Mutating a nanobody against a Synechococcus elongatus electron transfer protein

Our target is an electron transfer protein from Synechococcus elongatus, or possibly one domain of it: MDFPRLMDRMLGHVTRTLGEPVIYKRGEATYTLPGVFQSKHAMIDPDTGMGVQSNQPICGIRLSDLPVTPKVGDRLIVRGVNYRIAETQEDGNVGVLLVLQNA

Our starting binder is a nanobody of 123 residues: QVQLQESGGGLVQPGGSLRLSCAASGDTSNLFQMGWYRQAPGHQRELVAVKISSGSEIYTESVKGRFTISRDNARKMVYLQMNSLKPEDTAVYYCNAVTRLRRGDTYEGDQYWGQGTQVTVSS

This is the structural model for those sequences.
């Protein structure tokens, strides 16, 4: 088993075990998939180099669960809240971290 | 284009079981996801269950443990085994399919819907 397939299977287990249903939205099109949501996350302030808590929610998804390529400006609905995707951070070509904004 | 045909709906007593079937035909070579949605009178259409080609399954909370989705990829079929049915499960059940197509350096997906099959749970 090559490394990308192993990573995809591990991410599949994580999203099945820790994830919740989320709805990816582009215009009128909607796609339901598992996502691992966090309402706050730690980050490094690029001006000071110090750790801070971000209030931007994030959601990790598995690329093999999504029929479209994710992009900034798309929407993600989590627990009934409609977020805008502000940033996408690919992780090993098998997952993507979606950085979210309220409205 | 993909055409979807549901079958297996009907009238059943509370606590009973039904198995819904959906056959996909037409241009089915890029099927990515198949699943079931339902709509009761006066309500929006809601997710019931989906099965993604990755192996992922998603169920709405109210059906977990009672409903099981399965796919037969060779026959392009999706099934919904519905056990322990409740009056609240009464709805028109719609089959849904999503394709995944590579367009240049991105993926695009189209969605297709069946005409629906009625499930009625009543004593």
């Amino acid at each position: 088993m090559d490394f990308p397939r192993l990573m995809d299977r591990m991410l599949g287990h994580v999203t099945r075990t820790l994830g919740e249903p989320v709805i990816y939205k582009r215009g009128e099109a909607t796609y339901t998939l598992p996502g691992v949501f966090q309402s706050k996350h730690a980050m490094i302030d690029p001006d000071t180099g110090m750790g801070v808590q971000s209030n931007q929610p994030i959601c990790g998804i598995r690329l093999s669960d999504l029929p479209v390529t994710p992009k900034v400006g798309d929407r993600l609905i989590v627990r009934g809240v409609n977020y805008r995707i502000a940033e996408t951070q690919e992780d090993g070509n098998v997952g993507v971290l979606l950085v979210l904004q309220n409205a | 284009q993909v055409q979807l045909q549901e079958s297996g709906g009907g009238l059943v007593q509370p606590g009973g079981s039904l198995r819904l079937s959906c056959a996909a035909s037409g241009d089915t070579s890029n099927l990515f996801q198949m699943g079931w949605y339902r709509q009761a009178p006066g309500h929006q259409r809601e997710l019931v269950a989906v099965k993604i080609s990755s192996g992922s399954e998603i169920y709405t909370e109210s059906v977990k443990g009672r409903f099981t989705i399965s796919r037969d990829n060779a026959r392009k079929m999706v099934y919904l085994q519905m056990n322990s049915l409740k009056p609240e499960d009464t709805a028109v059940y719609y089959c849904n399919a999503v394709t995944r197509l590579r367009r240049g350096d991105t993926y695009e997906g189209d969605q297709y819907w069946g005409q629906g099959t009625q499930v009625t749970v009543s004593s």

Nothing here is measured: the structures and all effects on binding are computed predictions. Numbering is sequential along each chain, with no antibody scheme.

The site has two neighbouring parts. The binder's CDR2 meets the target's strand residues P21, T32 to P34 and R62, along with helical S64 and D65. CDR1 and CDR3 follow the target from S64 into the loop through T69, and CDR3 also reaches target T30 and Y31. Each variant is made from the running best, initially the starting design.

1. With I58->F, predicted engagement of the target falls sharply. The binder's I58, in CDR2, nestles against target P21, T32, L33 and P34, whereas the mutant cannot be placed reliably. The ring is presumably too bulky for this patch.

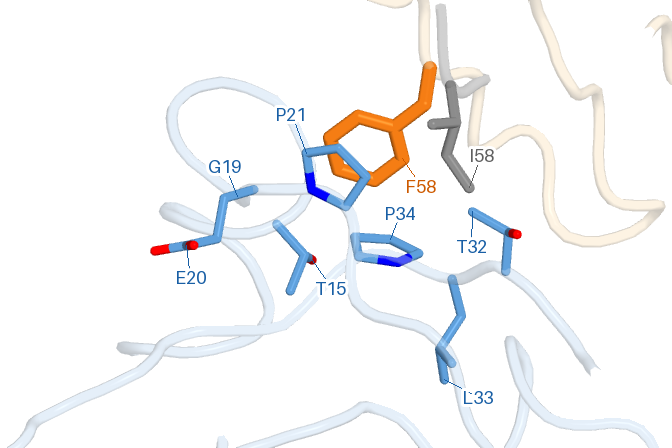
I58->F beside target P21, T32, L33 and P34, with the old side chain gray, the new one orange and target residues blue. Here and below, any dashes link polar atoms that lie close in one sampled model; the text follows the consensus of the predictions, so the two can differ.

2. In the R100->L variant, modelled recognition is poorer than in the running best. Either side chain at this CDR3 position touches target P67. Binder L47 and Q111 gain contacts, but F32, V98 and T106 lose theirs with target S64, P67 and T69, respectively, suggesting a shift in how the binder sits.

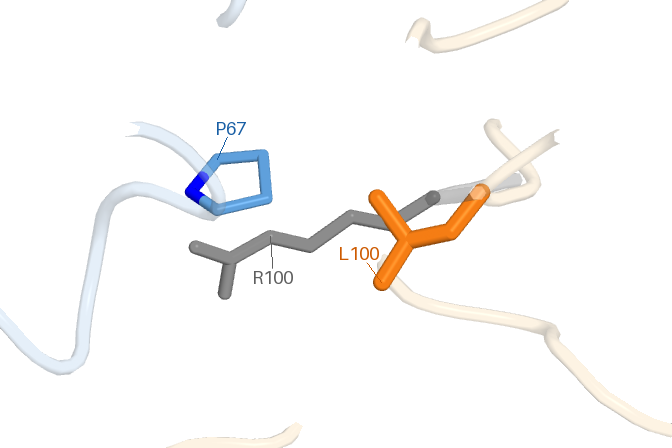
R100->L beside target P67, with the old binder laid onto the new pose.

3. The thing to know about I58->E is that it greatly weakens the predicted interaction. No dependable pose emerges. A likely reason is that covering target P21, L33 and P34 with a carboxylate strips water from the charge and offers little in return.

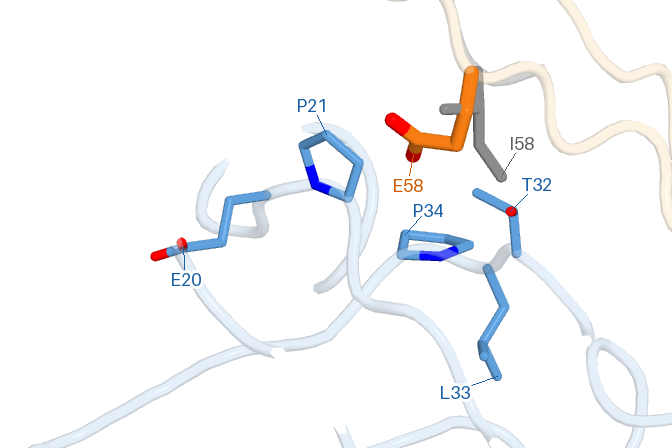
I58->E beside target E20, P21, T32, L33 and P34.

4. Variant S54->I behaves in the model as a severely compromised binder. The CDR2 serine touches target S64 and hydrogen-bonds to target D65. Isoleucine lacks the hydroxyl and needs more room, which may explain why the mutant's placement is uncertain.

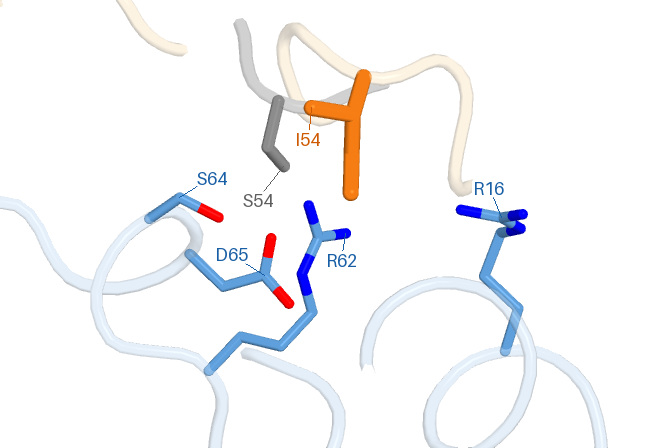
S54->I beside target R62, S64 and D65.

5. With F32->H and T106->D, the interface is expected to be better than that of the running best. In CDR1, histidine keeps the old ring's contacts with target D65, L66 and P67 and hydrogen-bonds to the target's S64 backbone. In CDR3, aspartate stays against target T69 and adds a salt bridge to target K71. Binder Q33 and R100 also gain bonds to the target backbone, while Q111 loses its own. Both mutations supply plausible polar partners, but we cannot divide the credit. We carry both forward.

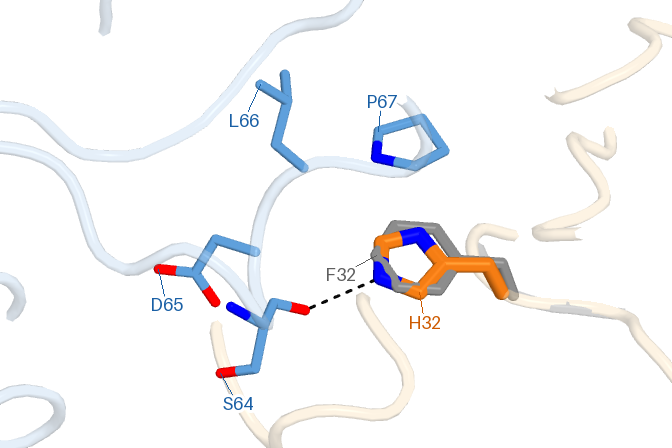
F32->H beside target S64, D65, L66 and P67.

6. What S54->P and D106->E do together, basically, is reduce predicted binding. Glutamate preserves the contact with target T69 and the bridge to target K71. Proline, however, gives up serine's hydrogen bonds to target R62 and D65, and binder S56 lets go of target P34 and D65. That points to proline, though the pair does not isolate it.

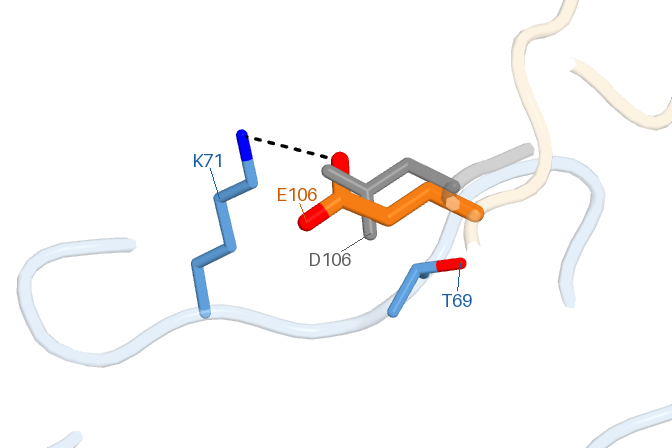
D106->E beside target T69 and K71.

7. With H32->E, computed engagement drops steeply. Histidine lies along target D65 to P67 and bonds to the S64 backbone, while glutamate only grazes target S64 and P67. Losing the ring and bringing negative charge near target D65 probably both hurt.

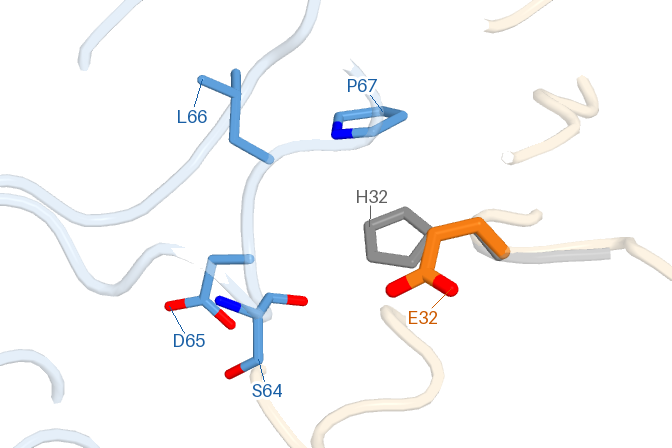
H32->E beside target S64, D65, L66 and P67.

8. In the variant with G55->W, S56->Y and E108->F, predicted recognition is far poorer than in the running best. The new CDR2 rings reach target R16, and tyrosine still touches target P34, but binder positions 54 and 56 lose their hydrogen bonds to target D65. CDR3 position 108 stays marginal either way. The added bulk seems a poor trade for those bonds.

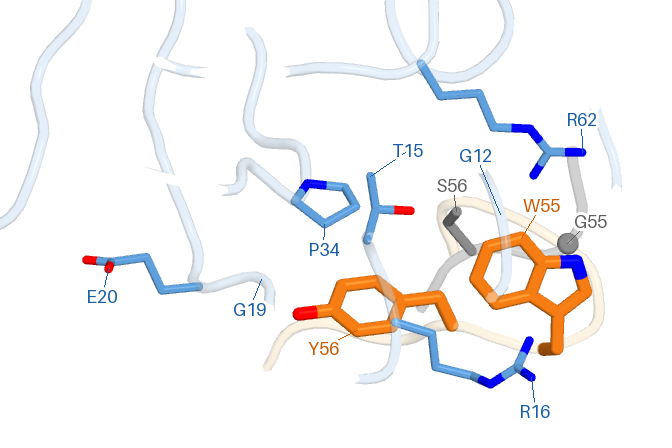
S56->Y and G55->W beside target R16, P34 and R62.

9. The thing to know about I58->R with Y107->F is that the modelled interaction becomes much weaker, with no trustworthy pose. Y107, in CDR3, touches target V68 and bonds to target T69 through its backbone, which phenylalanine could also do. The likelier culprit is therefore arginine, bringing length and charge to isoleucine's largely nonpolar patch.

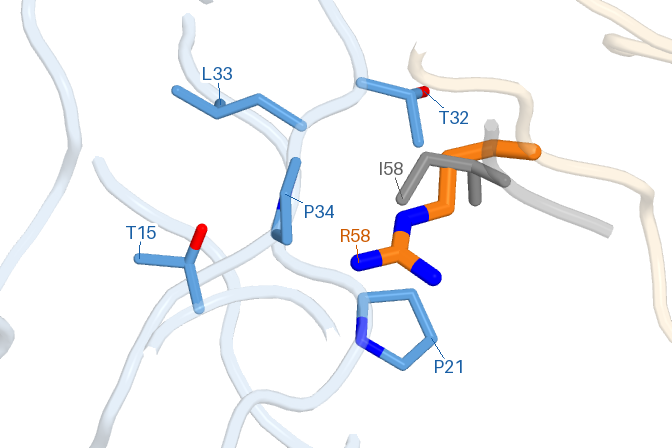
I58->R beside target P21, T32, L33 and P34.

10. The variant with I52->Y and S54->D is predicted to be a badly compromised binder, and its position is unresolved. In the running best, CDR2's I52 rests on target L33 and D65, and S54 bonds to target R62 and D65. Tyrosine may crowd that space, and aspartate may repel target D65.

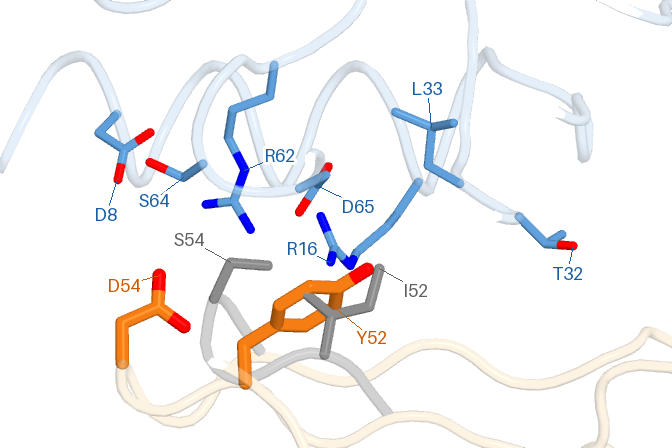
I52->Y and S54->D beside target L33, R62, S64 and D65.

11. For I52->L with R100->L, the computed interface is far worse than that of the running best. Beforehand, I52 touches target L33 and D65, and R100 bonds to the target's L66 backbone; afterwards we have no reliable pose to inspect. R100->L already cost something alone, and the altered branching at 52 may add to that.

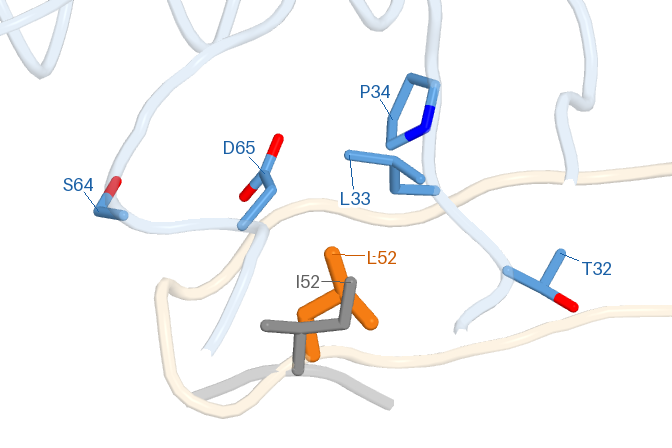
I52->L beside target L33 and D65.

12. What I58->H does, basically, is cut predicted binding heavily. Histidine still reaches target P21 and T32 but loses L33 and P34. A flat, polar ring apparently fits these target strands less well than a branched aliphatic group.

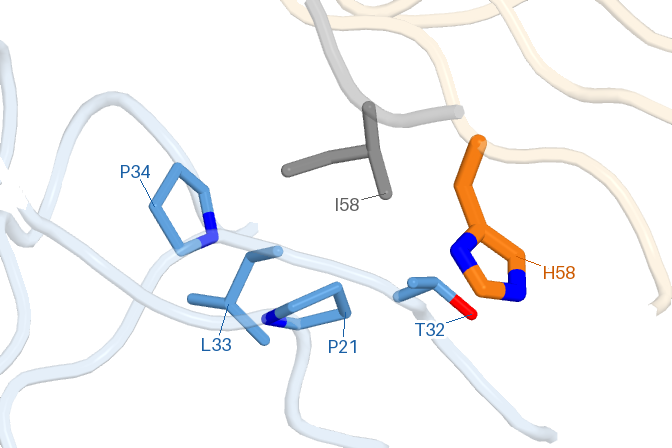
I58->H beside target P21, T32, L33 and P34.

13. With G109->A, modelled engagement intensifies. This CDR3 glycine only skims target Y31, P67 and V68, whereas alanine settles against target Y31 and P67, its methyl probably filling a small gap. Binder Q111 regains its bond to the target's T30 backbone, while binder Q33 loses its bond to target D65. This becomes the running best.

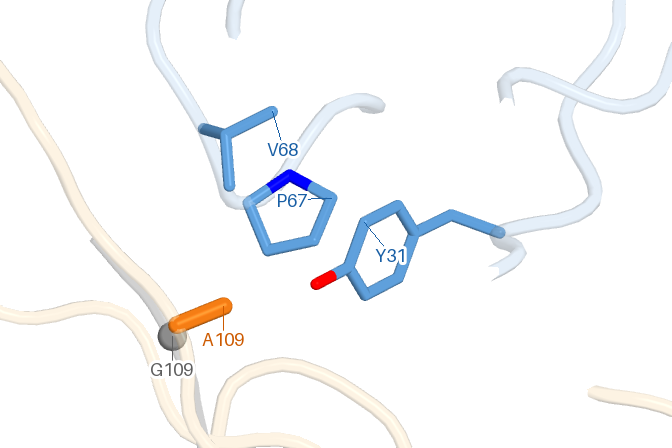
G109->A beside target Y31, P67 and V68.

14. In the variant with Q33->N and A109->M, expected recognition is much poorer than in the running best, and no convincing pose appears. Q33, in CDR1, only brushes the target, so I suspect methionine overfills alanine's space by target Y31 and P67. We cannot rule out the asparagine, though.

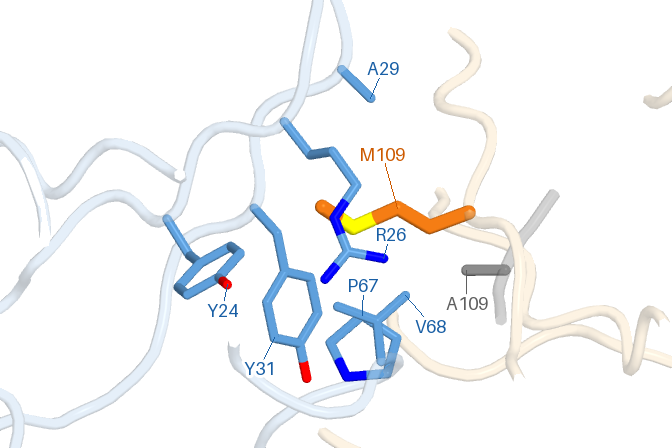
A109->M beside target Y31, P67 and V68.

15. The thing to know about I58->V with R100->F is that the pair weakens the predicted interaction. Valine holds target P21, L33 and P34 but loses T32. Phenylalanine lies against target P67 and V68 but cannot make arginine's bond to the L66 backbone, and binder H32 rearranges its contacts. From this variant alone, either mutation could be responsible.

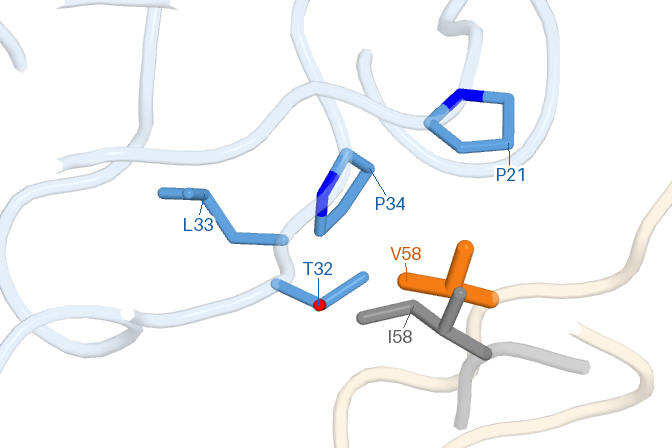
I58->V beside target P21, T32, L33 and P34.

16. The variant with L31->I, E57->I and I58->V behaves in the model as an improved binder, and we keep all three. Valine covers target P21, T32, L33 and P34, just as isoleucine does. Binder positions 31, in CDR1, and 57, in CDR2, make no lasting target contact before or after, so the contacts do not explain the gain. Valine is acceptable here, which casts suspicion on R100->F in the previous variant.

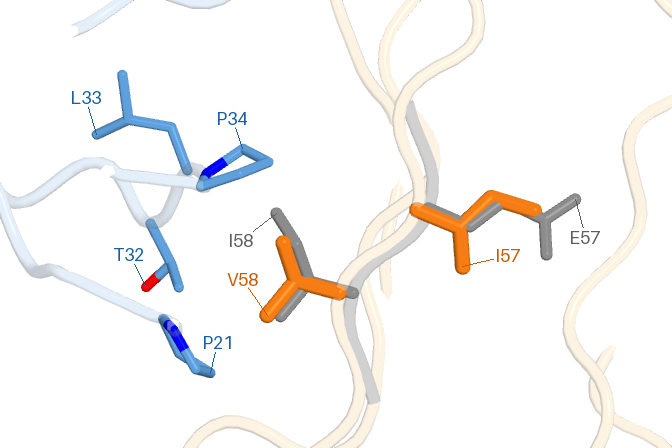
I58->V and E57->I with target P21, T32, L33 and P34.

17. With S56->R, D105->T and D106->G, the predicted interface is much worse than that of the running best. Serine hydrogen-bonds to target R62 and D65; arginine makes a salt bridge to D65 but puts positive charge near the target's R62. In CDR3, glycine forfeits the bridge to target K71, and position 105 loses a faint contact with target T69. Repulsion and the lost bridge may both contribute.

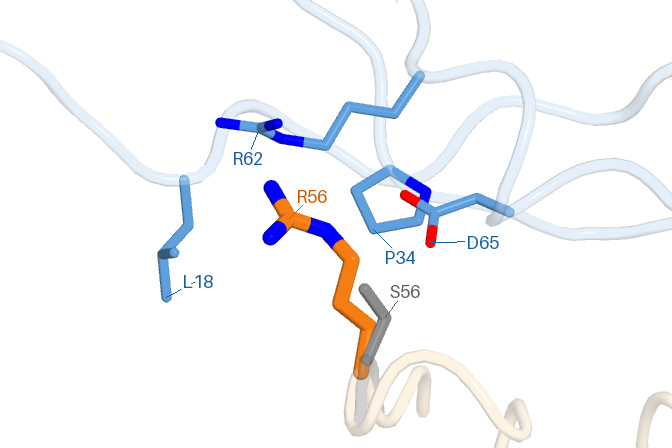
S56->R beside target P34, R62 and D65.

The best design overall is variant 16, carrying L31->I, F32->H, E57->I, I58->V, T106->D and G109->A: QVQLQESGGGLVQPGGSLRLSCAASGDTSNIHQMGWYRQAPGHQRELVAVKISSGSIVYTESVKGRFTISRDNARKMVYLQMNSLKPEDTAVYYCNAVTRLRRGDDYEADQYWGQGTQVTVSS

It is predicted to bind far better than the start, with a confidently modelled interface.

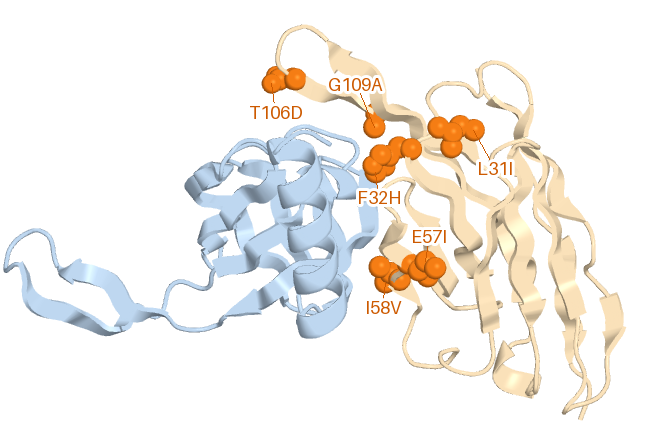
The whole final complex, with the target pale blue, the binder pale orange and side chains that differ from the start as orange spheres.

So what does this target want? In CDR2, the predictions favor isoleucine at 52 and valine or isoleucine at 58, against the patch around target L33, with small serines at 54 and 56 bonding to target R62 and D65. In CDR1, they favor histidine at 32, lying along target S64 to P67. In CDR3, they favor V98 and a small A109 by target Y31 and P67, arginine at 100, the Y107 backbone paired with target T69, and aspartate at 106 facing target K71, though that aspartate's gain is seen only together with binder H32. They argue against rings or charges at 58, glutamate at 32 and leucine at 100. Mostly from combined mutations, they also argue against bulk at 54, 56 or 109 and against giving up the serine hydrogen bonds to target D65.